Substitutions in a minibinder against an Immunity protein 35 domain-containing protein

The target was an Immunity protein 35 domain-containing protein from Microbacteriaceae.

Target sequence: MMLTFDDALRIAAEHFGEPFAPDGWEDGGAFLVTPQRVVDDESRGLVMAGGAWITVDRATGAIESWPHLDYLDRVNGMRRVRSAR

Starting binder sequence: SEILEKGGFVALAFIVEDENGNEIERFYAAVRYDPSLGPDQEYEVLLPEELKGKNITVKVVPLKPGLKVKVLKSTSESVKLIIQKQ

Computed backbone of the complex, before any changes:
Amino acid sequence: MMLTFDDALRIAAEHFGEPFAPDGWEDGGAFLVTPQRVVDDESRGLVMAGGAWITVDRATGAIESWPHLDYLDRVNGMRRVRSAR
Amino acid sequence: SEILEKGGFVALAFIVEDENGNEIERFYAAVRYDPSLGPDQEYEVLLPEELKGKNITVKVVPLKPGLKVKVLKSTSESVKLIIQKQ
């Protein structure tokens, strides 16, 4: 039973206690999700140093945080995905 | 070159130097680079709070060949920069 991207957004929002952006990335193993707060800052050109990738496993819903130098190539190989609702 | 044409995430190294030019700290930020938004993409990167008020210089190095960084303004609190094709 594979999770959807909308499932991943709900799981992440529940875990972190804040809303997540409707746009993200995916590959065969995981979704890459971003807090709405971070996306809002980025739309204004603001970036926080020391950020991390947040992933949700497609099979289990497990949440992981990765230093941005880890998995950079993986993230760049992901395809874009958007919430259905 | 794929990132330069299609876009993607680019890691930047922020090298913090003291008054004598010695590296005392470094950290990283990954930013989204999207060439469809124009040739120059501007960012303000907020530095860790512990650097606030220190007498430092910050150098920025892109970790992807084919890109360069132009620093517009650097303080102990933030670095404004542009990412460009080399």
């Amino acid at each position: 039973m594979m999770l959807t991207f909308d499932d991943a957004l709900r799981i992440a929002a529940e875990h972190f206690g804040e809303p997540f952006a409707p746009d993200g990335w995916e590959d065969g193993g995981a979704f890459l999700v971003t807090p709405q707060r971070v996306v809002d800052d980025e739309s204004r050109g603001l970036v926080m140093a020391g950020g991390a990738w947040i992933t949700v496993d497609r099979a289990t819903g497990a949440i992981e945080s990765w230093p941005h130098l880890d998995y950079l190539d993986r993230v760049n190989g992901m395809r874009r995905v958007r919430s259905a609702r | 070159s794929e990132i330069l044409e299609k876009g993607g995430f680019v890691a930047l190294a922020f090298i913090v130097e003291d008054e004598n030019g010695n590296e005392i700290e470094r950290f990283y930020a990954a930013v989204r680079y999207d060439p469809s938004l124009g040739p120059d993409q501007e960012y303000e990167v907020l530095l860790p709070e512990e650097l606030k008020g220190k007498n430092i210089t910050v150098k920025v190095v892109p970790l992807k060949p084919g890109l360069k960084v132009k620093v517009l303004k650097s303080t102990s609190e933030s670095v404004k920069l542009i990412i460009q094709k080399q």

All structures and binding outcomes described here were predicted by computation, not measured.

The first mutant, Ile3Asn + Phe9Met, was a predicted loss for binding against the starting design. In the binder, Ile3 on the first helix had rested against target Asn76, while Phe9 on the first strand had packed against target Trp25, Trp53 and Val75 and made a backbone hydrogen bond to Asn76. The mutant could not be placed reliably on the target, so its contacts were unknown. The starting design remained the parent, the best design so far and the basis for the next mutant.

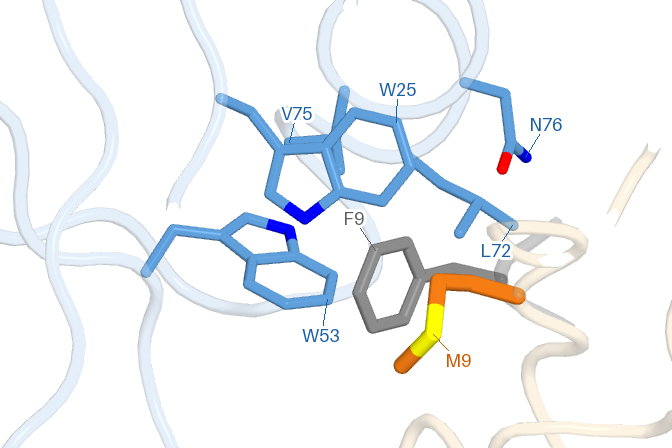
Phe9Met near target Trp25, Trp53, Val75 and Asn76, with the old side chain gray, the new one orange and the target's residues blue. These views use one predicted model apiece and draw its polar contacts as dashes; the text follows the consensus of the predictions, so the two can differ.

Glu44Ile left modelled target engagement comparable to the parent's. On the binder's third strand, either residue lay against target Leu46 and formed backbone hydrogen bonds with target Gly45 and Val47. Such bonds need no particular side chain, which may explain the tolerance. Binder Phe27 lost its contact with target Ala49, and the substitution was not kept.

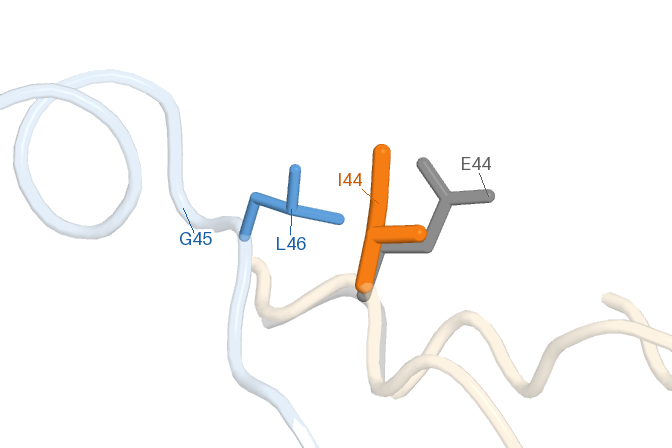
Glu44Ile beside target Gly45 and Leu46.

With Gly8His, the complex was expected to form about as readily as before. This first-strand position only grazed target Asn76, even with a histidine ring added. Binder Arg32 stopped packing against target Trp25 at no evident cost, and the parent was retained.

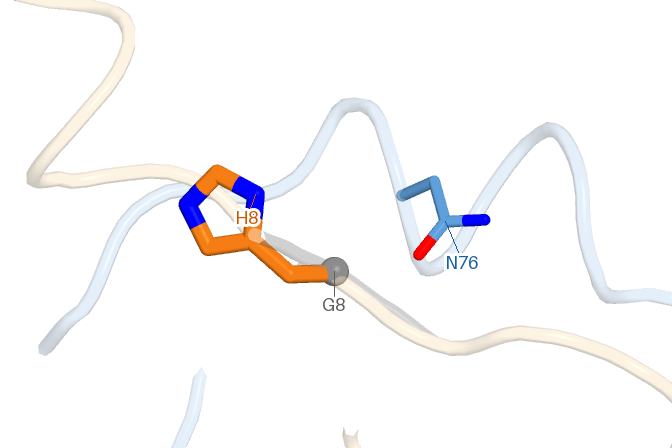
Gly8His beside target Asn76.

Next came Phe9Tyr + Phe27Leu, which raised the predicted affinity. Binder Tyr9 kept the contacts with target Trp53 and Val75 and the backbone hydrogen bond to Asn76, but gave up Trp25. On the second strand, Leu27 met target Ala49 as phenylalanine had. An aromatic ring and a hydrophobic contact were thus preserved, but the contacts did not explain the gain or assign it to either substitution. This mutant became the parent.

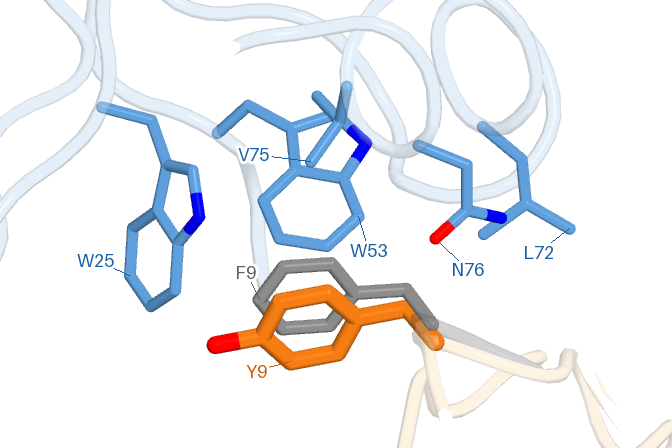
Phe9Tyr among target Trp25, Trp53, Leu72, Val75 and Asn76.

The binder bearing Tyr43Arg + Val45Ile was predicted to engage the target more tightly than the parent. On the third strand, Arg43 only brushed target Gly45 and Val47, like the tyrosine before it, and Ile45 kept valine's contacts with target Val47 and Ala49. Isoleucine's extra carbon may have filled this hydrophobic patch better, though arginine could also have contributed. Both substitutions were carried forward.

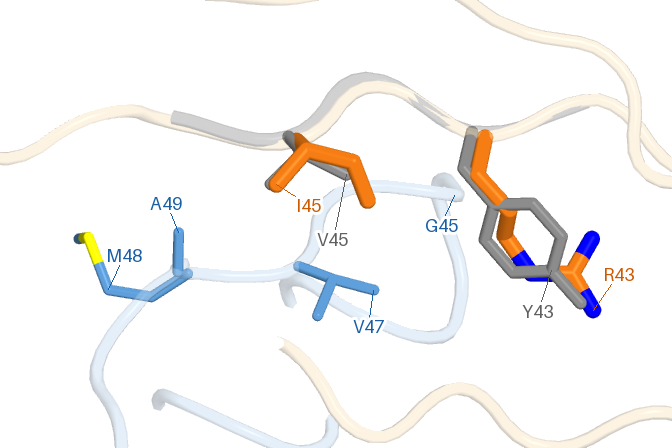
Tyr43Arg + Val45Ile along target Gly45, Val47, Met48 and Ala49.

Ala11Gly + Glu44Lys amounted to a computed loss for binding. First-strand position 11 stayed in marginal contact with target Leu69 and Leu72, and Lys44 preserved glutamate's backbone bonds and packing, but binder Val31 lost contact with target Val47. Glycine's flexibility may have loosened the sheet, or the charge reversal at position 44 may have been unfavorable. Neither was kept.

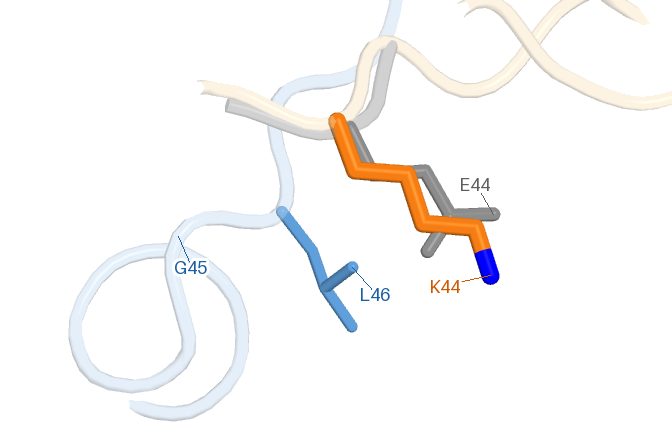
Glu44Lys beside target Gly45 and Leu46.

After Lys64Leu, predicted engagement was comparable to the parent's. Neither residue at this binder loop position made a consistent contact with the target, so the added hydrophobic surface presumably had nothing there to bury against. The parent stayed the same.

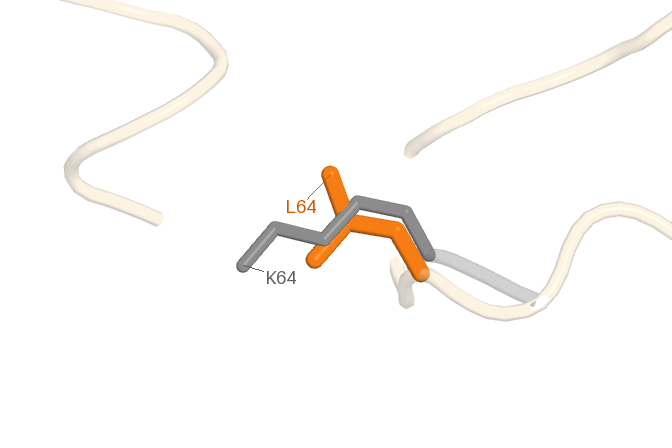
Lys64Leu, with no target residue near enough to be drawn.

When the binder underwent Tyr28Leu + Ile45Met, its complex was expected to form far less readily. On the second strand, Leu28 retained tyrosine's backbone hydrogen bond with target Gly50 and its contact with Leu69. Binder Met45 still reached target Val47 but lost Ala49, and binder Val31 also lost Val47. Flexible methionine may have fitted less well than the beta-branched valine and isoleucine, which favor strands, although removing the ring at position 28 could also have mattered. The pair was dropped.

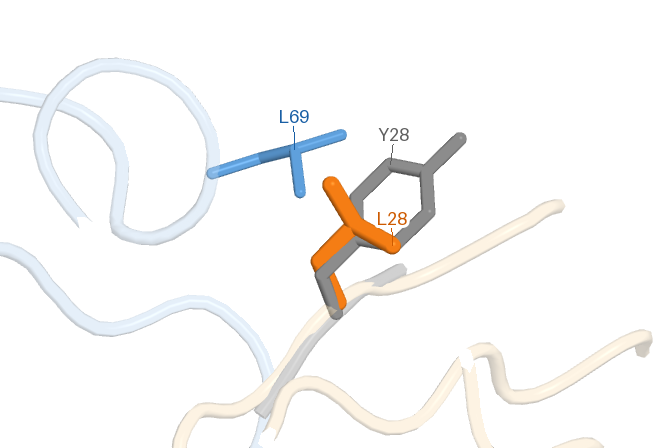
Tyr28Leu beside target Leu69.

For Tyr28Phe + Leu46Tyr, predicted affinity was greatly lowered relative to the parent. Binder Phe28 kept the contacts with target Gly50 and Leu69. On the third strand, Tyr46 retained leucine's backbone bonds with target Val47 and Ala49 and its packing against Met48, and added a contact with target Leu46. The contacts alone did not explain the loss, though a bulky ring might have strained the paired strands. The parent was retained.

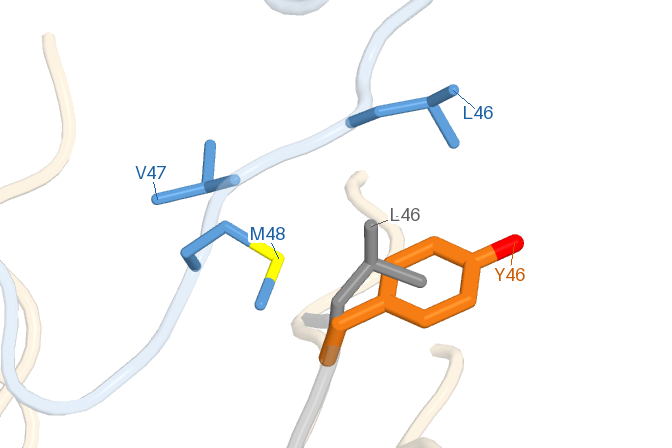
Binder Leu46Tyr against target Leu46, Val47 and Met48.

The binder carrying Gly8Leu + Tyr9Asn was modelled as engaging the target far less tightly. Leu8 packed against target Asn76, which glycine had only grazed. Binder Asn9 kept the Trp53 contact and the backbone bond and added another hydrogen bond to target Asn76, but lost Val75. The new contacts may have been poor compensation for removing an aromatic ring from a hydrophobic surface. Both substitutions were discarded.

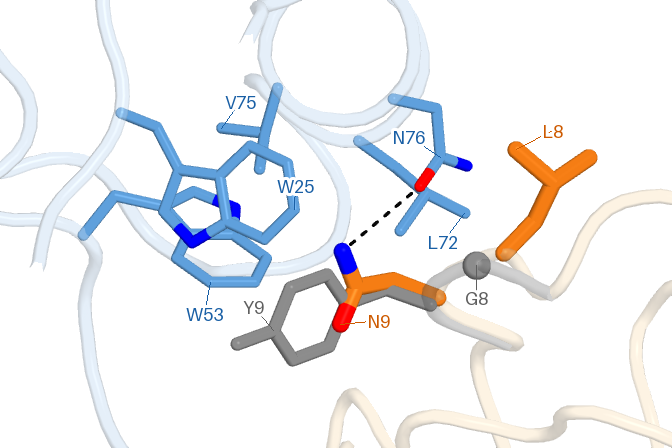
Gly8Leu + Tyr9Asn near target Trp53, Val75 and Asn76.

Phe14Asn was a predicted gain for binding. On the binder's first strand, phenylalanine had made no lasting target contact, and asparagine came only lightly against target Ala49. So faint a contact hardly explained the result, and an indirect effect on the binder's sheet was possible. Because it was made alone, the substitution could be credited with the gain, and it joined the parent.

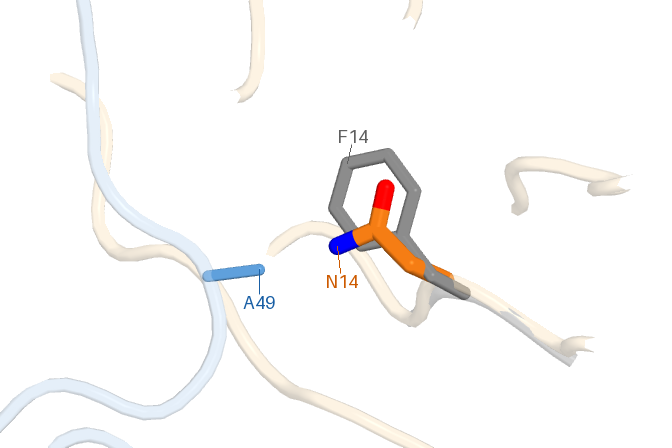
Phe14Asn near target Ala49.

The effect of Ala30Met on computed engagement was a large reduction. On the second strand, Ala30 had nestled against target Trp53 and His68, with a backbone hydrogen bond to His68. Methionine touched both and extended to target Leu69 and Leu72, but the hydrogen bond disappeared. The longer side chain probably prevented the close approach that a methyl group allowed, and alanine was retained.

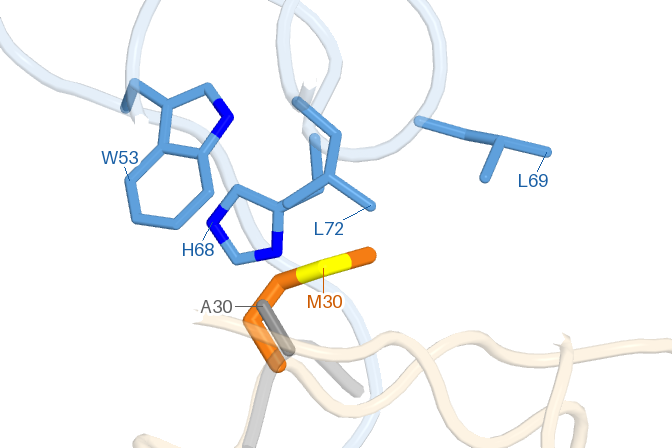
Ala30Met among target Trp53, His68, Leu69 and Leu72.

With Ala11Glu + Glu44Phe, the complex was predicted to form much less readily. Where binder Ala11 had just skimmed target Leu69 and Leu72, glutamate pressed against His68 and Leu69. Binder Phe44 kept the existing backbone bonds and the contact with target Leu46. Since position 44 had accepted hydrophobic isoleucine, partial burial of a charge at position 11 was the likelier cause, though this was not isolated. The parent was unchanged.

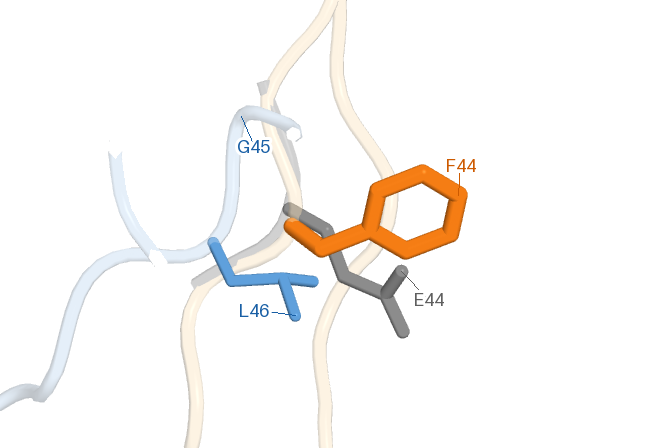
Glu44Phe beside target Gly45 and Leu46.

The next mutant was Tyr28Phe + Leu46Ser, whose predicted affinity was neither clearly raised nor lowered. Phe28 again preserved tyrosine's contacts. In this parent, binder Leu46 had touched target Leu46 and Met48; serine lost Met48 but kept the other contact and the backbone bonds to target Val47 and Ala49. Although not adopted, this mutant suggested that Tyr46 had caused the large loss when paired with Phe28 in an earlier parent.

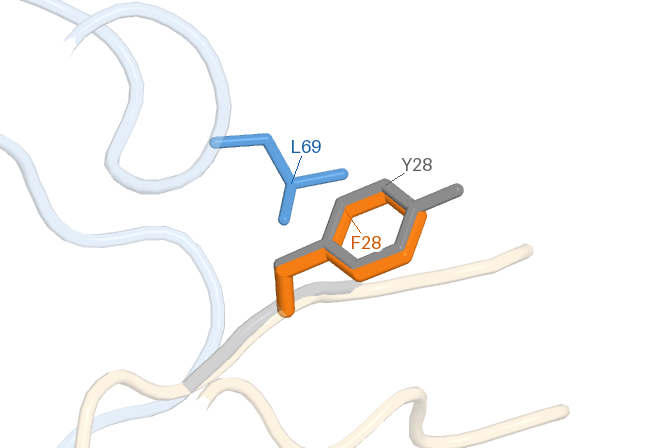
Tyr28Phe beside target Leu69.

The binder bearing Leu47Val was expected to hold the target about as tightly as the parent. This loop residue had lightly touched target Met48 and Ala49, and the shorter valine reached only Met48. Binder Leu46 gained a contact with target Val47, and binder Pro48 one with target Ala49, perhaps offsetting the small loss. The substitution was not carried forward.

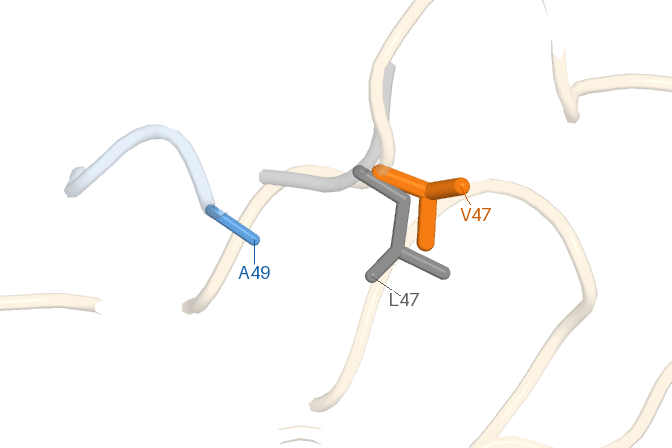
Leu47Val near target Ala49.

Tyr9Ile + Glu44Lys was a large predicted loss for binding. Binder Ile9 kept target Trp53 and the backbone bond to Asn76 but exchanged Val75 for Leu72, while Lys44 made the same contacts as glutamate. Hydrophobicity without a flat ring may have been insufficient at position 9. However, Lys44 had also appeared in an earlier unfavorable pair and could have shared the blame. Neither was kept.

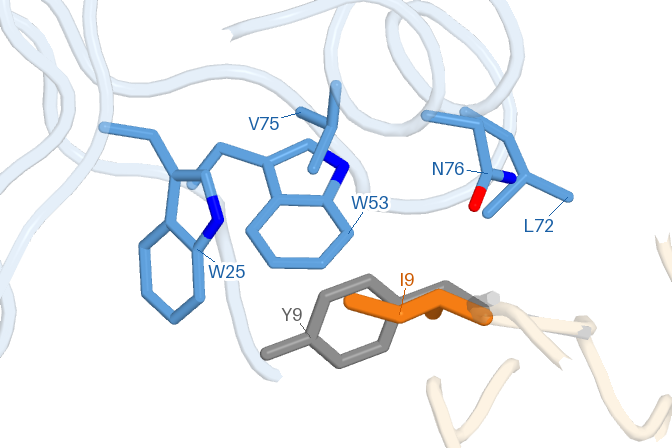
Tyr9Ile among target Trp53, Leu72, Val75 and Asn76.

Arg32Trp + Leu47Asp left modelled engagement comparable to the parent's. On the second strand, Trp32 kept arginine's contact with target Trp25 and removed a positive charge from beside target Arg80. Binder Asp47 still grazed target Met48 but no longer Ala49. Any relief of charge repulsion was apparently small or offset by the aspartate, and the parent stood.

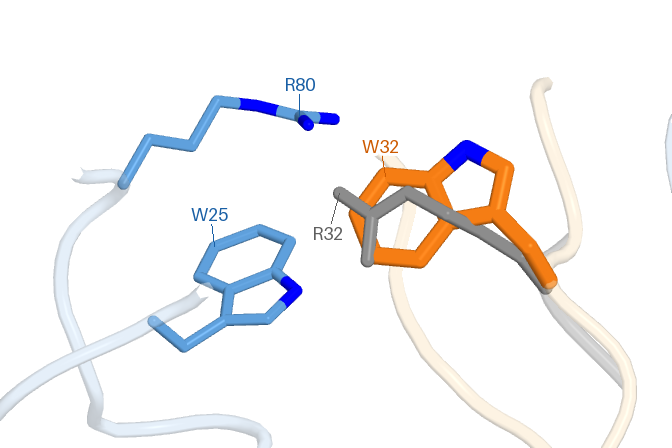
Arg32Trp near target Trp25 and Arg80.

The best design overall carried Phe9Tyr + Phe14Asn + Phe27Leu + Tyr43Arg + Val45Ile. Its predicted binding was far better than the starting design's, and its interface was modelled with confidence.

Final binder sequence: SEILEKGGYVALANIVEDENGNEIERLYAAVRYDPSLGPDQEREILLPEELKGKNITVKVVPLKPGLKVKVLKSTSESVKLIIQKQ

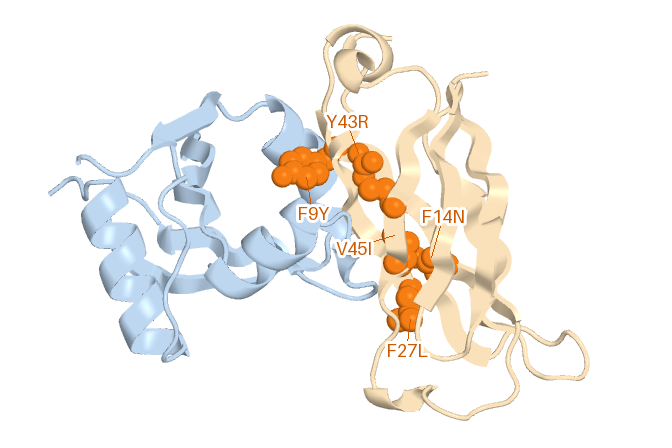
The whole final complex, with the target pale blue, the binder pale orange and the side chains that differ from the start as orange spheres.

The predictions favored a binder that paired its backbone with the target stretch from Gly45 to Gly50, through binder positions 28, 44 and 46. Position 28 accepted tyrosine or phenylalanine, position 44 glutamate or isoleucine, and position 46 leucine or serine. Around this pairing, they favored an aromatic ring at binder position 9 against target Trp53 and Val75, a small alanine at 30 against target Trp53 and His68, and a beta-branched hydrophobic residue at 45 near target Ala49. Asparagine was preferred to phenylalanine at binder position 14, while Leu27 and Arg43 were supported only as members of pairs.

The clearest thing to avoid was a long side chain such as methionine at binder position 30. On the weaker evidence of paired substitutions, the predictions also disfavored losing the ring at 9 or 28, glycine or glutamate at 11, lysine at 44, methionine at 45 and tyrosine at 46. Overall, they favored side chains that preserved a close fit and the backbone hydrogen bonds over those that merely added contacts.